# Shaping a nanobody against a bacterial GAF domain protein

The target is a bacterial GAF domain-containing protein.

Target sequence: MKKTEALKQMNRQLESLIAGEKNTIANLSNAAALLAHQLPDVSWAGFYLYDRQADHLVLGPFQGKPACIRIPNGKGVCGAAFAKKETLIVGDVHTFKGHIACDADSNAEIVIPLEKDGIYFGVLDIDSTTHHRFDQVDQLYLEDFVRILIENIDVLSVIEVY

Starting nanobody, numbered sequentially rather than by an antibody scheme: QVQLQESGGGLVQAGGSLRLSCAASGTNFSDYPSGWYRQAPGKEREFVAAINWRKTKVYADSVKGRFTISRDNAKNTVYLQMNSLKPEDTAVYYCAVDNFSSGDDDEPEYWGQGTQVTVSS

Backbone model:
């Protein structure tokens, strides 16, 4: 199966999984599981959600090894992507200035900000033990994954918890 | 019903530029990955460029640095700016939208009719 076919199929599966479901924790949990099970060469997939009072990203639903609970805004790949409001692809995390090593076996990372109606409320974070695992094709379809997911999230309910 | 209409093709000398346009109805380019494919005579259709809802762009290696994809959401139109054209770029160029559908989708779901680009030496 070609890379683009697999990514499109995963996005279609997400749409079906979350259809009609309003519980944010359930949707984020299933999304993380789908990423971890459908993407080849992924060691960690999950979400960090923004705590506006503390100015931190806080660990949300995920699949993989235990991770850092809190990442300061602007720090690490996750914090940098959130602060810049743009997707970051890092082919080798050990060359990234300010890298936070939550998993010593992680070598590549893609981080996608979560945004709805102008409100940035977190990031999707995906790691691999394979260097340069993620490219712009991954970014294109994973940003589409995020769009599908966010359609079923009530952002106000998320930011009121944090 | 999704409809895609390409325009802007034509004859150009090597080293020249062309800008292709693709207008859509029945879908919004801002909602799905969309882009350009091309087919030269006797060859299979090949990927050229794509853009998604966040304006993330992907290019085939053969056109990287020479072609630029963009989108105008107000006009529901996707563009392909083609610079430094080579005779090898001669092909019918197709606009496509890759919305999700059930089944075994290997390729975009909807295609335009195509526009001819001919690059003379």

Every structure and binding effect described here is computed rather than measured.

## The CDR3 and CDR2 loops

Problem: Phe100Trp, in the binder's CDR3: good idea or bad idea for binding?

Solution: Neither, really. Predicted binding holds steady. Phe100 rests against the target's Lys8, Asn11, Asp144 and Ile148, bridging two helices. Tryptophan keeps those neighbours and also reaches target Arg12 and Tyr141. There appears to be room for the larger ring, but the extra contact brings no clear benefit. The starting design remains the current lead.

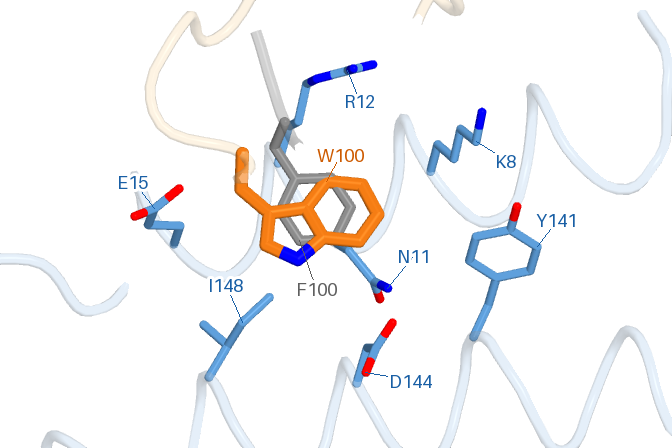
Phe100Trp, with the old side chain in gray, the new one in orange and target residues, including Lys8, Arg12, Tyr141 and Asp144, in blue. The close-ups each come from a single predicted structure, whose polar contacts are dashed; the description keeps to bonds found in a majority of the models.

Problem: Is Val58Lys, in the binder's CDR2, likely to be harmful to binding?

Solution: Yes, it is predicted to be very harmful. Val58 nestles against the target's Gln136, Val137 and Leu140, a largely nonpolar patch that suits a compact hydrophobic side chain. The lysine candidate has no reliable bound structure, plausibly because a long, charged side chain is costly to bury there. Valine stays.

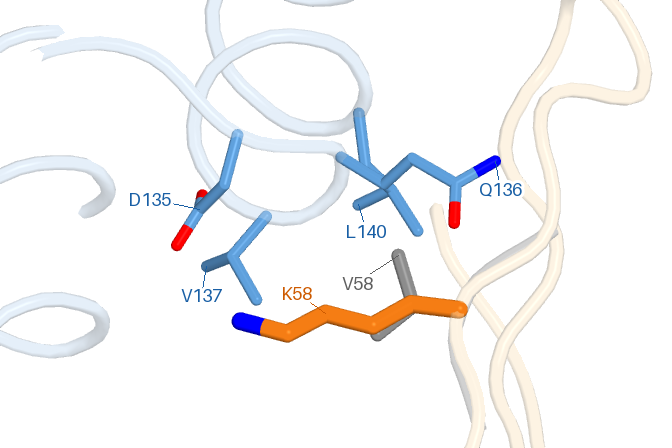
Val58Lys, overlaid on the earlier design's pose, beside target Gln136, Val137 and Leu140.

Problem: Does the CDR3 candidate Gly103Ser retain, exceed or fall short of the binding of the current lead?

Solution: It retains it, according to the prediction. Gly103 only grazes the target's Arg12, and serine finds no consistent partner. This position seems to contribute little to the interface, and the substitution is not kept.

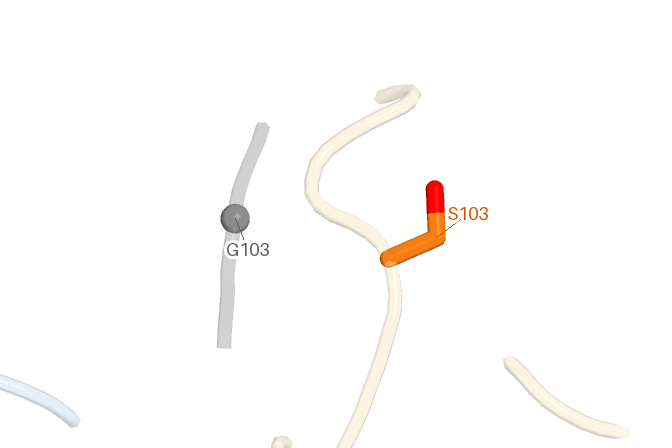
Gly103Ser, with the old binder overlaid on the new pose and no target residue close enough to draw.

Problem: Could you tell me whether Ser102His, next door in CDR3, improves the binder's affinity for the target?

Solution: No, predicted affinity is steady. Ser102 brushes the target's Arg12, while His102 forms a backbone hydrogen bond with it. Such a bond may gain little if it simply replaces one with water. The current lead is unchanged.

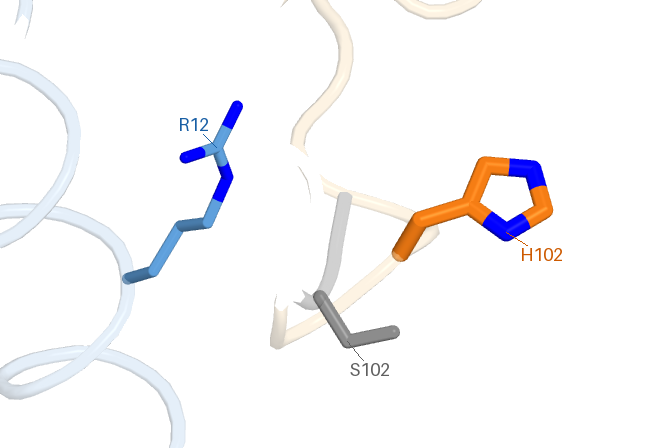
Ser102His beside target Arg12.

Problem: Asn52Leu in CDR2 together with Glu107Asp in CDR3: good idea or bad idea?

Solution: Bad idea; predicted binding drops sharply. The binder's Asn52 lies against target Leu140 and hydrogen bonds to both its backbone and target Glu143. Binder Glu107 makes only glancing contact with target Lys8. With both replaced, the complex cannot be modelled with confidence.

Leucine is close to asparagine in size, but its side chain cannot hydrogen bond, which makes it the likelier culprit. Neither substitution is tested alone, however, and both are dropped.

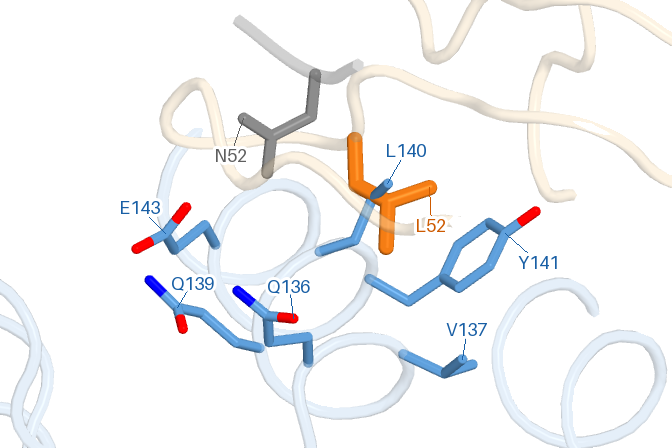
Asn52Leu, overlaid on the earlier design's pose, near target Gln139, Leu140 and Glu143.

## CDR1 and its neighbouring loops

Problem: Is Pro33Val, in the binder's CDR1, likely to harm binding?

Solution: No, it is predicted to be highly beneficial. Pro33 leans on the target's Asp144. Valine keeps that contact and adds target Leu140 and Tyr141, a hydrophobic pair well suited to its branched side chain.

CDR3 contacts change too. Binder Pro108 now meets target Arg12, and binder Glu109 forms a salt bridge with target Lys8. Binder Phe100 loses contact with target Asp144, while binder Asp106 no longer sits near the like charge of target Glu5. The gain may therefore reflect both better local packing and better charge pairing farther away. This candidate becomes the current lead.

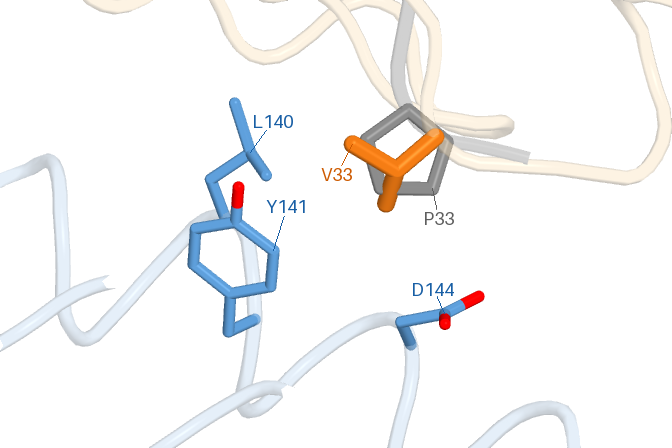
Pro33Val with target Leu140, Tyr141 and Asp144.

Problem: Does Asp106Glu, in CDR3, retain, exceed or fall short of the current lead's binding?

Solution: It is predicted to retain it. Asp106 now only skims the target's Arg12. Glutamate offers the same charge with a longer reach, yet makes no lasting contact, so little appears to be at stake. Aspartate stays.

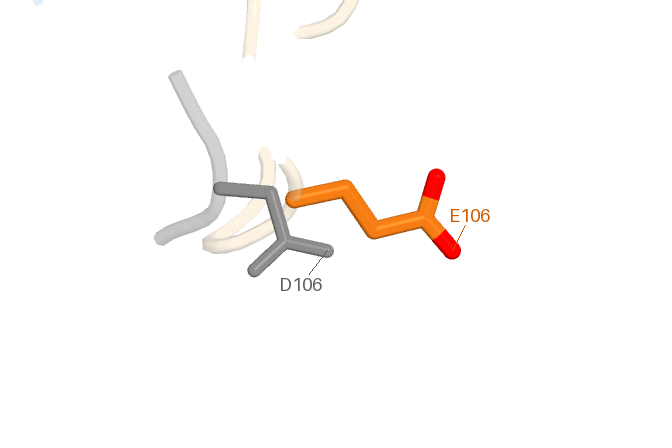
Asp106Glu, with no target residue near enough to be shown.

Problem: Would you tell me whether Arg54Ser, in CDR2, improves affinity?

Solution: No, predicted affinity drops steeply. Arg54 lies against the target's Glu143, placing a long, positive side chain beside an acidic one. Serine has neither the reach nor the charge, and either loss could explain why no convincing binding arrangement emerges. The candidate is set aside.

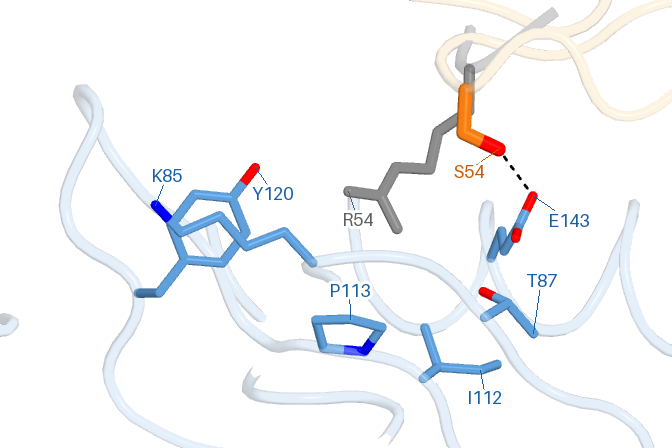
Arg54Ser among target residues including Pro113, Tyr120 and Glu143.

Problem: How about Tyr32Glu in CDR1 plus Thr56Met in CDR2: good or bad for binding?

Solution: Bad; computed binding falls a long way. The binder's Tyr32 rests on target Arg147, while its Thr56 touches target Gln139 and Leu140 and hydrogen bonds to Glu143. The candidate's placement on the target is too uncertain to assign new contacts.

Glutamate could in principle pair with arginine, but it gives up the flat aromatic surface. Methionine adds length and removes threonine's hydroxyl. Either or both could be responsible, and neither is kept.

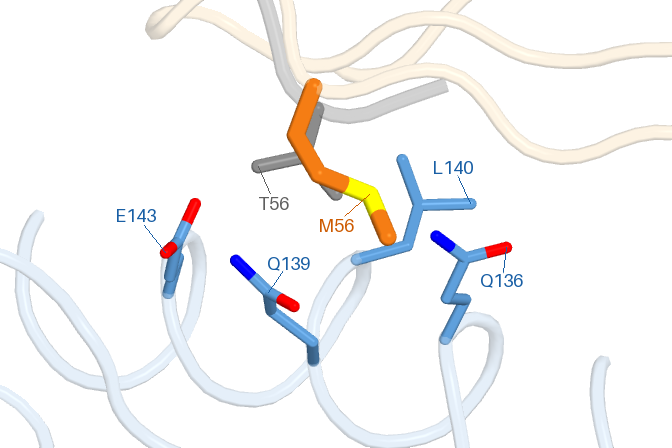
Thr56Met near target Gln136, Gln139, Leu140 and Glu143.

Problem: Is Val58Gln, in CDR2, likely to be harmful?

Solution: Yes, the predicted harm is large. Valine's fit against target Gln136, Val137 and Leu140 again gives way to a complex that cannot be reliably modelled. Glutamine is neutral, so charge alone cannot explain both this result and the lysine one. More likely, the patch disfavors long, polar side chains in general. The current lead keeps Val58.

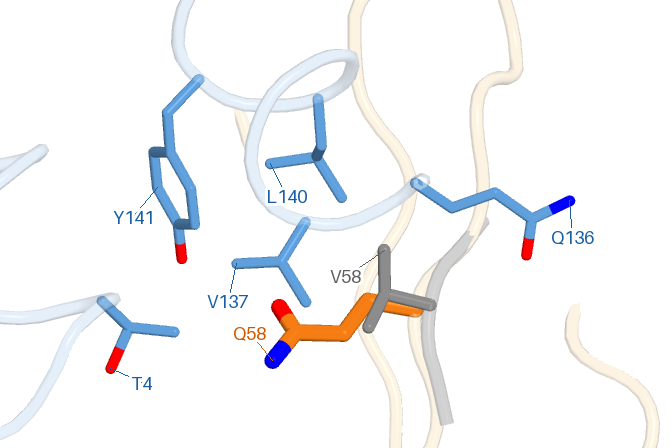
Val58Gln with target residues including Gln136, Val137 and Leu140.

## CDR2 along the target's Leu140 helix, and the CDR3 tip

Problem: Does a candidate with Ile51Val and Arg54Lys, both in CDR2, retain, exceed or fall short of the current lead's binding?

Solution: It exceeds it in the prediction. Binder position 51 has only marginal contact with target Leu140 before and after, and Lys54 lies against target Glu143 as arginine does. Elsewhere, binder Ser101 gains a hydrogen bond to target Glu151.

Lysine preserves the reach and positive charge that serine lacks, which fits the idea that position 54 needs a long, basic residue. Still, the local contacts do not explain the improvement, and neither substitution can take the credit alone. Both enter the current lead.

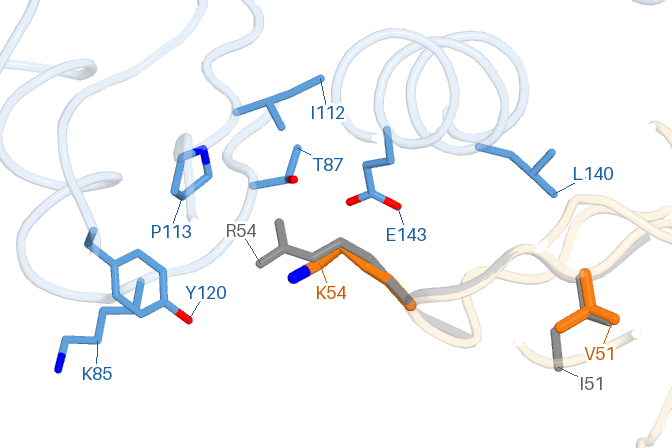
Arg54Lys and Ile51Val with target residues including Pro113, Leu140 and Glu143.

Problem: May I ask whether Thr56Asp in CDR2, combined with Ser101Lys in CDR3, improves affinity?

Solution: No, affinity is predicted to drop heavily. In the current lead, Thr56 hydrogen bonds to target Glu143 and sits against target Gln139 and Leu140, while Ser101 hydrogen bonds to target Glu151. The candidate yields no dependable bound structure.

Aspartate would replace a hydrogen bond donor with a negative charge beside Glu143, a plausible source of repulsion. Both candidates that remove Thr56 fare poorly, but each carries a second substitution, so the evidence is only suggestive. This pair is discarded.

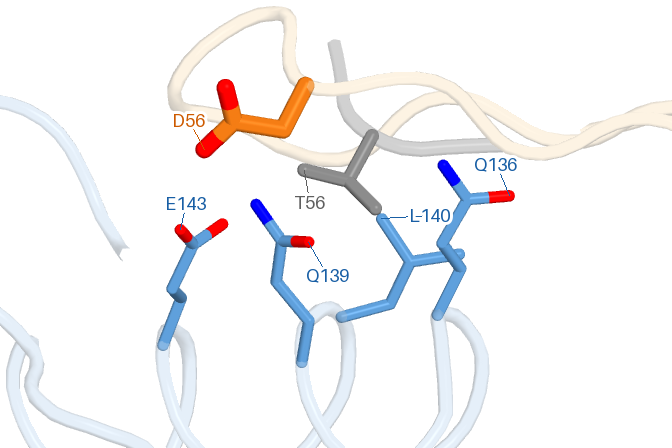
Thr56Asp beside target Gln136, Gln139, Leu140 and Glu143.

Problem: Ala50Leu, at the start of CDR2: good idea or bad idea for binding?

Solution: Good idea; predicted affinity rises. Ala50 touches the target's Leu140, whereas the longer leucine reaches target Tyr141 instead. Its nonpolar side chain probably covers aromatic surface that a methyl group cannot reach. Binder Thr56 also regains a hydrogen bond to target Gln139, and binder Glu109 settles against its salt bridge partner, target Lys8. The substitution joins the current lead.

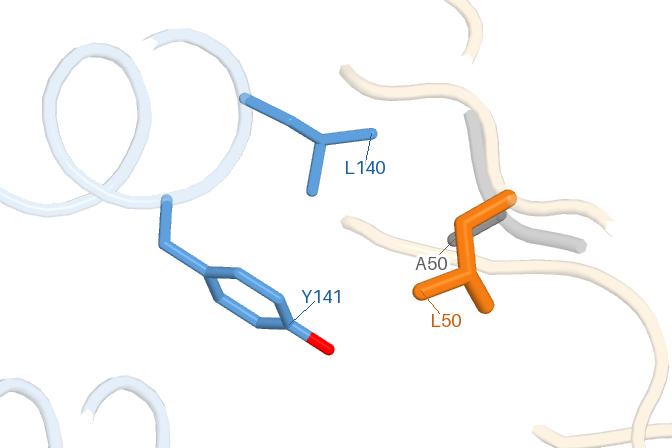
Ala50Leu with target Leu140 and Tyr141.

Problem: Is Lys57Thr, in CDR2, likely to hurt binding?

Solution: No, it is predicted to be neutral. Lysine and threonine both just graze the target's Gln136. Although position 57 lies between two closely engaged binder residues, its side chain probably points mostly away from the target. Lysine stays.

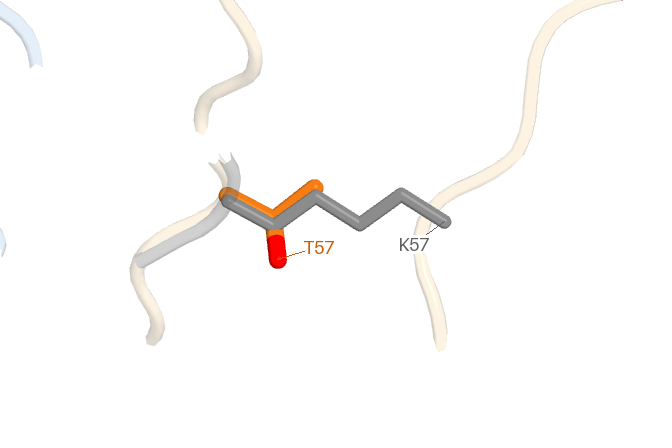
Lys57Thr, with no target residue close enough to appear.

Problem: Does Asp105Gln, in CDR3, retain, exceed or fall short of the binding of the current lead?

Solution: It is expected to retain it. Neither side chain holds a stable contact with the target, which likely explains why removing the charge matters so little. The substitution is not carried forward.

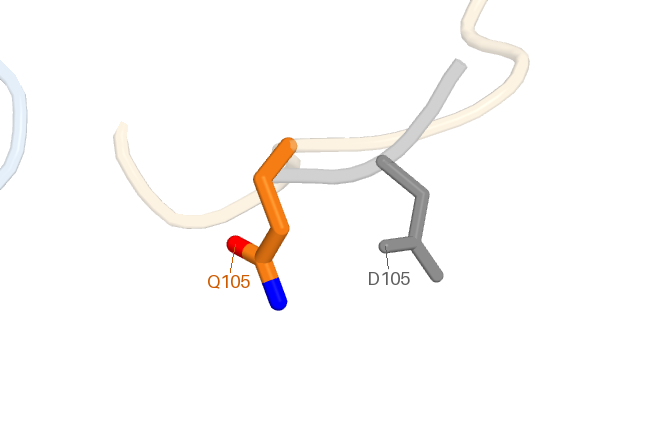
Asp105Gln, with no target residue within drawing range.

## The whole interface

The best design overall carries Pro33Val, Ala50Leu, Ile51Val and Arg54Lys. It is predicted to bind far better than the starting nanobody, and its interface is modelled with confidence.

Final sequence: QVQLQESGGGLVQAGGSLRLSCAASGTNFSDYVSGWYRQAPGKEREFVALVNWKKTKVYADSVKGRFTISRDNAKNTVYLQMNSLKPEDTAVYYCAVDNFSSGDDDEPEYWGQGTQVTVSS

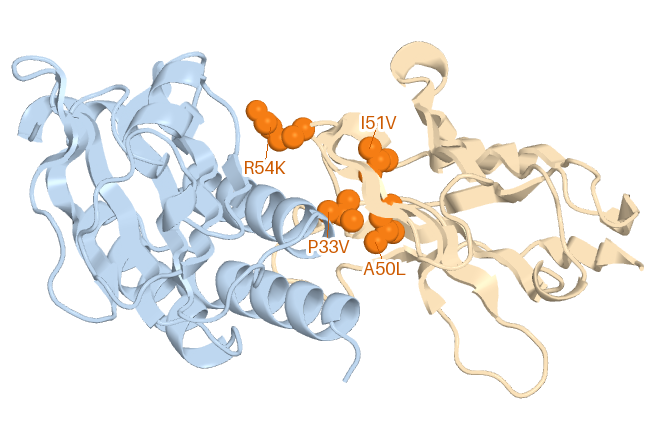
The final complex, with the target in pale blue, the binder in pale orange and the side chains that differ from the start as orange spheres.

What does this target want from a binder? The predictions favor hydrophobic cover for the helix bearing its Val137, Leu140 and Tyr141. The binder supplies this with valine at 33, leucine at 50 and a compact valine at 58.

Beside that patch, they favor hydrogen bond donors and a positive charge around target Glu143. Binder Asn52 and Thr56 hydrogen bond to it, Trp53 bonds to its backbone, and a long, basic residue at 54 lies alongside. The binder's aromatic Tyr32 and Trp53 rest on target Arg147.

On the target's other helix, binder Phe100 meets Asn11 and Arg12, and binder Glu109 pairs with Lys8. Tryptophan at 100 does about as well in the starting design. The substitutions tried at binder positions 57, 102, 103, 105 and 106 barely move predicted binding.

The predictions argue most clearly against long, polar side chains at 58 and a small, neutral one at 54. More tentatively, since the evidence comes from paired substitutions, they discourage giving up the hydrogen bonding side chains at 52 and 56 or placing an acid next to target Glu143.